Designing a minibinder against a methyltransferase domain protein

The starting design is a 66-residue minibinder that rests mainly its second and third helices on the target, a methyltransferase domain protein from Gammaproteobacteria. All structures and effects here are computed predictions, with no experiment behind them.

Target sequence: MQKDIFLSSEADQWFKRNIESLKDKLAIDDYLYQNIKKLDAKGKVLEVGASIGYRLGWLKSDGYQVVGIEPSKEAVNYGIANSDLTELELLVGDASTFLDKCVSKFDMIIFGHSLYLMDPEDLPNIVANTMRLLNEDGYIVIFDFDSDPQKNPYHHRENLYSYKMEFDTLFTWNPCFKLISKKIMQHDGSTSVGNKHEDCALSIIKRVDLKHAYPTLA

Starting binder: LSPDDDLSDDELYEELKRLFEARLEESGGGMTQEEAALAIIAWMREQGFSEDTIKTAKVFLQAMIR

Co-folded model of the target and the binder:
């Protein structure tokens, strides 16, 4: 299972390679955070693959209750030591285990460059639990690859793969989960290219009640 | 609940739930759910629970917060 490799070693290795960039993150420059602010949403937010929790720190300052789940012990330790996040707001673990056990609901669930590294076999349970745990009028926010299905070797580790697809489709088949916006861009946030193998998307999906999902004939 | 207990994850979950509910009841509304969970984590450290057990406990306690 790829999640076991991330929990045991690769998440910490990724943190070590990227720590200098992570230290330099600014809210004004973070495309995902800036688009979340436009939603004018409130309540409880979960971020899957939270790293050092810099986005959660900004959201907490905005008045959200925040929870992050991150497989890197070193990233979590760094984040707690260098922010106002508590050890209950940034957790070491994998998303599948947390989502299975969680009994409370969220108003926003964020997947930032996290889904493409999950085993495809785990996605159905993650999707089902995400749908179960999202309040009505809540949002799913996905910033990840957006391509035709493909399997690529992971550059930094043997026997690890990226599994790219159009990740918003995991939710939008259900009429209760309405695609509000989808913005295609490159990894760096540039809007200039339609490369179906490397394109990313910021997708915002809203959970609507049954009346709005299944309207009666007008 | 003791650091010497060899509990399964399900057994740990149920013991943590009992402690969580008891602390909230004892506080009479004087602490938040997050405060109760953090107090349990601090108590587990004082008692000498392993870091792996505390890691799992944090996930379970956060999962209980409404």

Residues belong to the binder unless marked as the target's. Helix 2 lies along the target loop containing Glu87 and Leu88, while helix 3 reaches target Val67, Leu91 and Phe98. Each step edits the reference, meaning the best design so far.

Step 1 puts asparagine in place of Arg45, which forms a salt bridge with target Glu87, and arginine in place of Phe60, which rests on target Lys101. In terms of predicted binding, this is a long way backward from the reference. No reliable pose emerges. A lost bridge or repulsion from the lysine could be responsible.

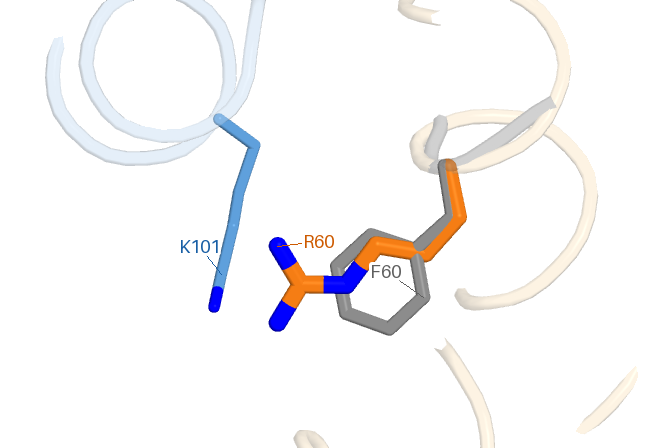
Arginine in place of Phe60, drawn on the starting pose by target Lys101, with the old side chain gray, the new one orange and target residues blue. The close-ups each come from a single predicted structure, whose polar contacts are dashed; a bond that most other predictions lack is treated as absent in the text.

Step 2 tries isoleucine in place of Ala63, which touches target Phe98, Lys101 and Cys102, and histidine in place of Ile65, whose backbone hydrogen-bonds to target Ser104. With these applied, predicted binding is reduced. Those contacts persist, but position 63 loses its backbone hydrogen bond to target Val103, and Asp10 and Phe60 leave target Lys101. Extra bulk may displace the helix end.

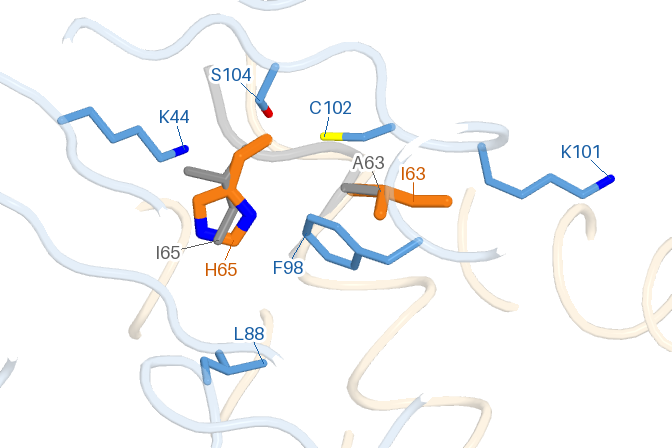
Isoleucine in place of Ala63 and histidine in place of Ile65, with target Phe98, Lys101, Cys102 and Ser104.

Step 3 puts phenylalanine in place of Gln62, which contacts target Val67, Leu91 and Phe98 and hydrogen-bonds to the backbone of target Leu88. Swap it in and the design ends up a much weaker binder in the model. The ring keeps the nonpolar contacts but cannot make the hydrogen bond, a plausible cost, and Ile41 leaves target Leu88.

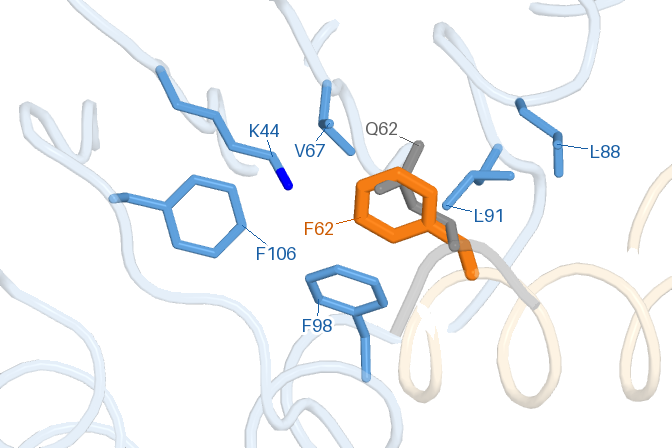
Phenylalanine in place of Gln62, with target Val67, Leu88, Leu91 and Phe98.

Step 4 repeats phenylalanine in place of Gln62 and adds aspartate in place of Glu21, a helix 1 residue without a stable target partner. The prediction for this pair: probable severe impairment. The ring meets target Val67, Leu91, Phe98 and Phe106, while Asp21 finds no partner either. Given step 3, phenylalanine is the likelier cause.

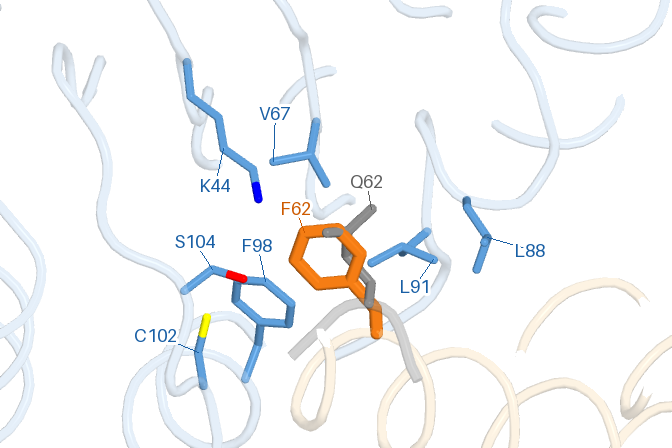
Phenylalanine in place of Gln62, with target Val67, Leu91, Phe98 and Cys102.

Step 5 puts valine in place of Arg45 and glutamate in place of Phe60, the partners of target Glu87 and Lys101. Scoring them suggests far poorer predicted binding, and the binder cannot be placed with confidence. Both charges at position 60 have now fared badly, but each came with the loss of Arg45, so the causes remain entangled.

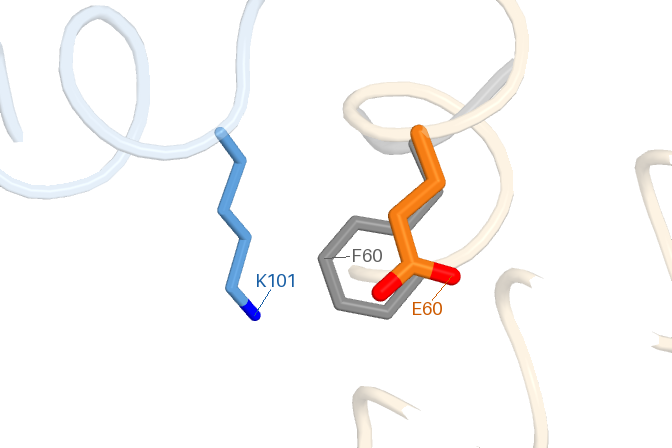
Glutamate in place of Phe60, with target Lys101.

Step 6 puts arginine in place of Glu34, which sits near the similarly charged target Glu89, and tryptophan in place of Gln62, the hydrogen-bond partner of target Leu88. Probably, by the prediction, this leaves the binder holding on more tightly, and it becomes the reference. Arg34 bridges to target Glu89, though it also nears target Lys60. Trp62 spreads over target Lys44, Gln65, Val66, Val67, Leu88, Ser104 and Phe106, and hydrogen-bonds to the backbone of target Val66. The binder shifts, and Asp9 takes over Asp10's salt bridge to target Lys101. Unlike phenylalanine, tryptophan combines an aromatic face with a hydrogen-bond donor, which may suit this exposed backbone, although neither edit is tested alone.

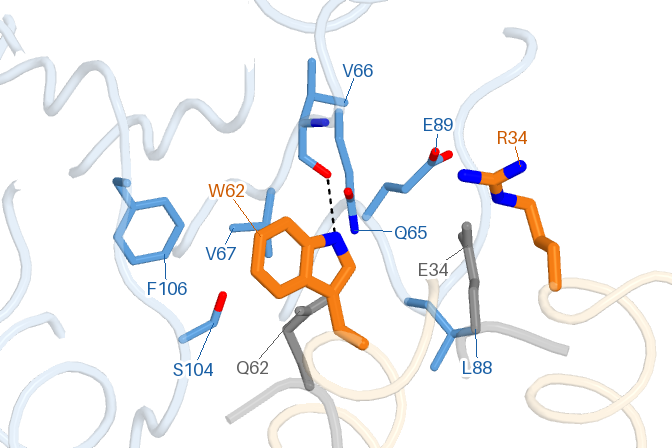
Tryptophan in place of Gln62 and arginine in place of Glu34, with target Gln65, Val66, Val67, Glu89 and Phe106.

Step 7 tries glutamate in place of Lys55, which leans on target Val92. In terms of computed binding, this is a setback from the reference. That contact survives, but Leu38 leaves target Thr86 and Lys58 leaves target Leu88. The reversed charge may unsettle the fit beside this acidic loop.

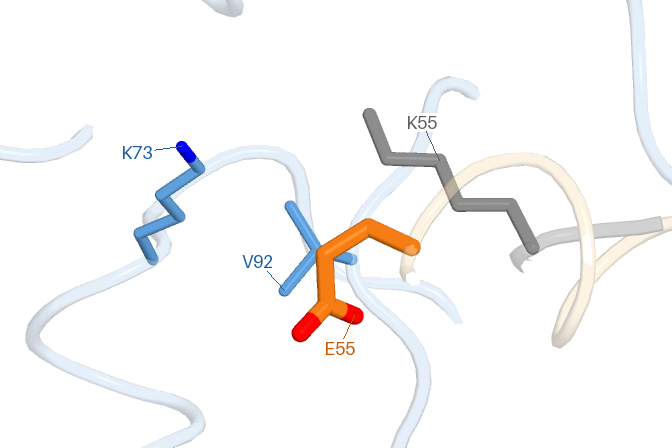
Glutamate in place of Lys55, with target Lys73 and Val92.

Step 8 puts phenylalanine in place of Leu61, which grazes target Leu88, and threonine in place of Ala63, now just brushing target Val103 and Ser104. With both applied, binding is expected to be sharply reduced. The pose is uncertain, so contacts offer no explanation. As in step 2, a branched side chain at 63 may fit poorly.

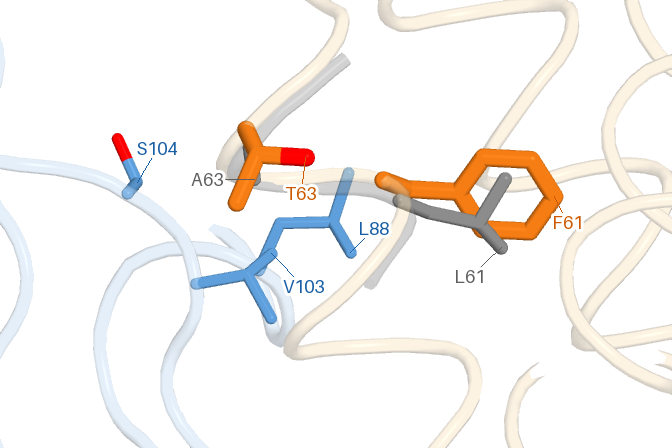
Threonine in place of Ala63 and phenylalanine in place of Leu61, with target Leu88, Val103 and Ser104.

Step 9 puts arginine in place of Leu38, which covers target Thr86 through Leu88, and serine in place of Lys58, which bridges to target Glu87 and lies along target Leu88 and Leu91. Swap these in and the design ends up a far weaker predicted binder. No dependable pose remains, perhaps because both edits disturb the hold on the same loop.

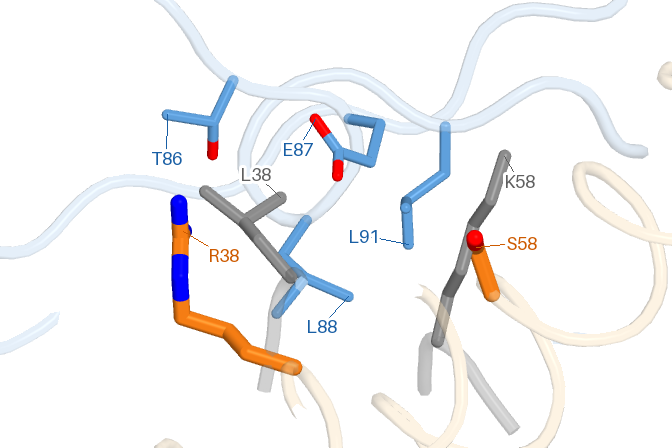
Serine in place of Lys58 and arginine in place of Leu38, with target Thr86, Glu87, Leu88 and Leu91.

Step 10 tries proline in place of Ile41, in light contact with target Glu87 and Leu88, and valine in place of the bridging Lys58. Their modelled effect on binding: probable heavy impairment. Val58 keeps target Leu88 and Leu91 but loses the bridge, and Pro41 only skims target Glu87. Proline may also distort helix 2.

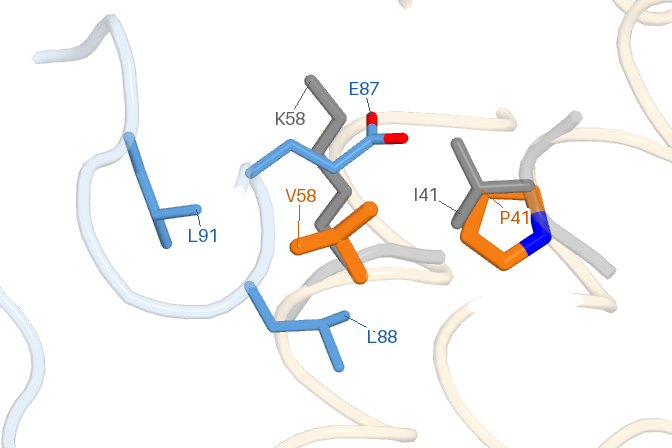
Valine in place of Lys58 and proline in place of Ile41, with target Glu87, Leu88 and Leu91.

Step 11 puts glycine in place of Ala37, which scarcely reaches target Leu88, and isoleucine in place of Val59, which sits against target Phe98 and Cys102. Scoring the pair suggests better predicted binding, and both enter the reference. Ile59 additionally reaches target Lys101 while Gly37 stays marginal, although Arg34 loses its bridge and Trp62 leaves target Leu88. The extra carbon at 59 may fill space better, but glycine's share is unknown.

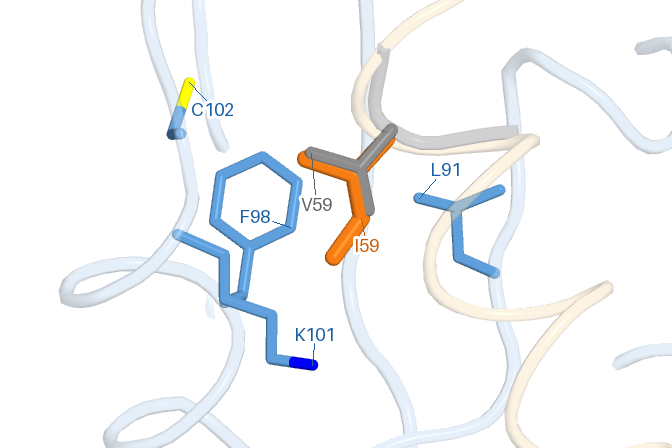
Isoleucine in place of Val59, with target Leu91, Phe98, Lys101 and Cys102.

Step 12 puts isoleucine in place of Asp9, the salt-bridge partner of target Lys101, and phenylalanine in place of Leu38, on target Thr86 through Leu88. Probably, as modelled, this leaves the binder attached much less tightly. Ile9 hardly meets the lysine, while Phe38 keeps the loop contacts. The missing bridge is a plausible cause, as is the ring's bulk.

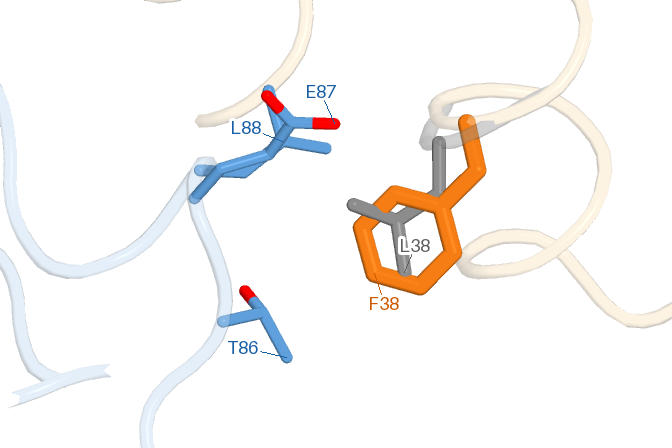
Phenylalanine in place of Leu38, with target Thr86, Glu87 and Leu88.

Step 13 tries lysine in place of Arg45, still paired with target Glu87. In terms of predicted binding, this is neither a clear gain nor a loss, and the reference keeps arginine. Lysine makes the same bridge, suggesting that either positive side chain serves.

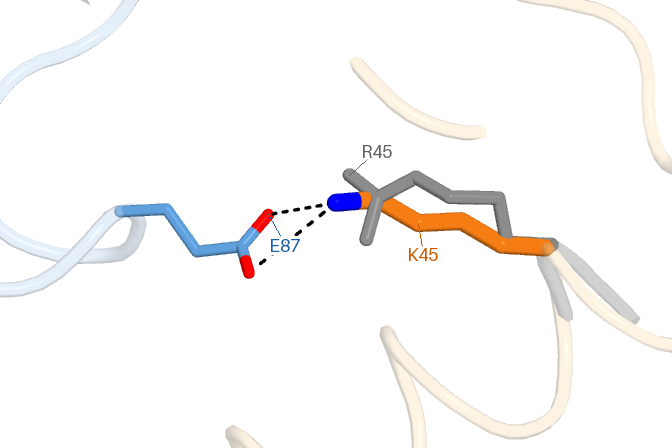
Lysine in place of Arg45, with target Glu87.

Step 14 puts arginine in place of Lys58, which lies against target Glu87, Leu88 and Leu91, and leucine in place of Ile65, whose backbone now bonds to target Gln65. With these applied, computed binding is reduced. The salt bridge at 58 and the backbone bond survive, but neither Arg58 nor Leu38 fits closely against target Glu87. Shape may matter here alongside charge, though Leu65 could contribute.

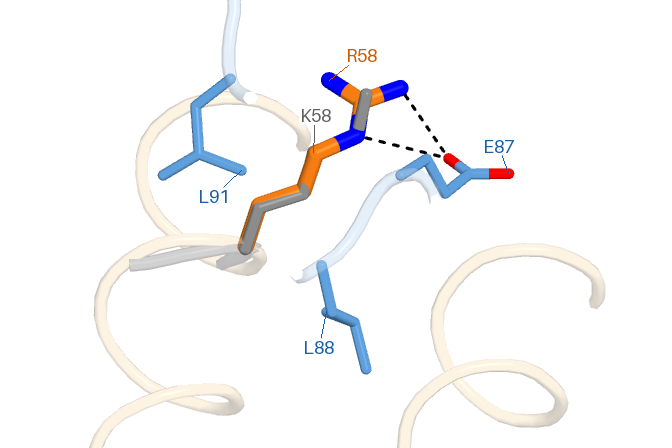
Arginine in place of Lys58, with target Glu87, Leu88 and Leu91.

Step 15 puts aspartate in place of Ile59, on target Phe98, Lys101 and Cys102, and leucine in place of Trp62, on the strands around target Val66. Swap them in and the expected result is a much weaker binder. Asp59 makes only glancing contact, and Leu62 rests on target Val67, Leu88 and Leu91 without the bond to target Val66. A charge on a nonpolar patch and a smaller anchor could each hurt.

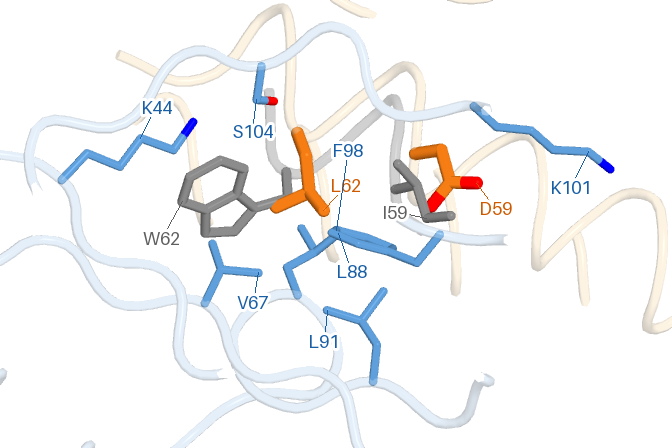
Leucine in place of Trp62 and aspartate in place of Ile59, with target Val67, Leu88, Leu91, Phe98 and Lys101.

Step 16 puts methionine in place of Arg34, which touches target Thr86 and sits near the positive target Lys60. The prediction for this edit: probable improvement, and it is kept. Met34 lies against target Thr86, Leu88 and Glu89. A flexible, neutral chain likely adds packing while avoiding the repulsion that glutamate and arginine each face here.

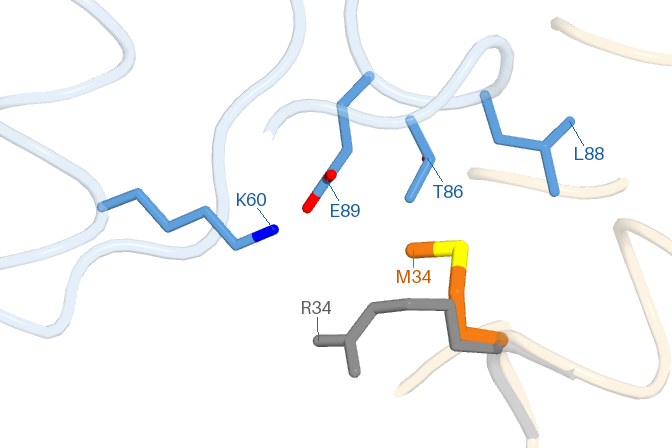
Methionine in place of Arg34, with target Lys60, Thr86, Leu88 and Glu89.

The best design carries Met34, Gly37, Ile59 and Trp62. Its interface is confidently modelled, and it is predicted to bind far better than the start.

Final binder: LSPDDDLSDDELYEELKRLFEARLEESGGGMTQMEAGLAIIAWMREQGFSEDTIKTAKIFLWAMIR

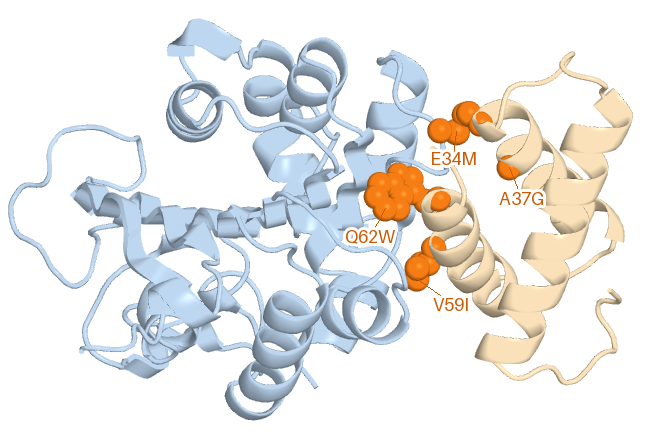
The final complex, with the target pale blue, the binder pale orange and side chains that differ from the start as orange spheres.

The predictions favor a binder anchored through helix 3, with tryptophan at 62 covering the target's strands and bonding to their backbone, and a nonpolar residue such as isoleucine at 59 against target Phe98. Both arrive in paired edits, so their individual value is inferred. Along the target loop, the predictions favor neutral methionine at 34 and leucine at 38, with lysine at 58 and either arginine or lysine at 45 to meet target Glu87. Aspartate at 9 complements target Lys101.

Single edits argue against phenylalanine at 62 and glutamate at 55. Paired edits warn, less definitely, against branched residues at 63, proline in helix 2, charges at 38, 59 or 60, and giving up the salt bridges to target Glu87 and Lys101.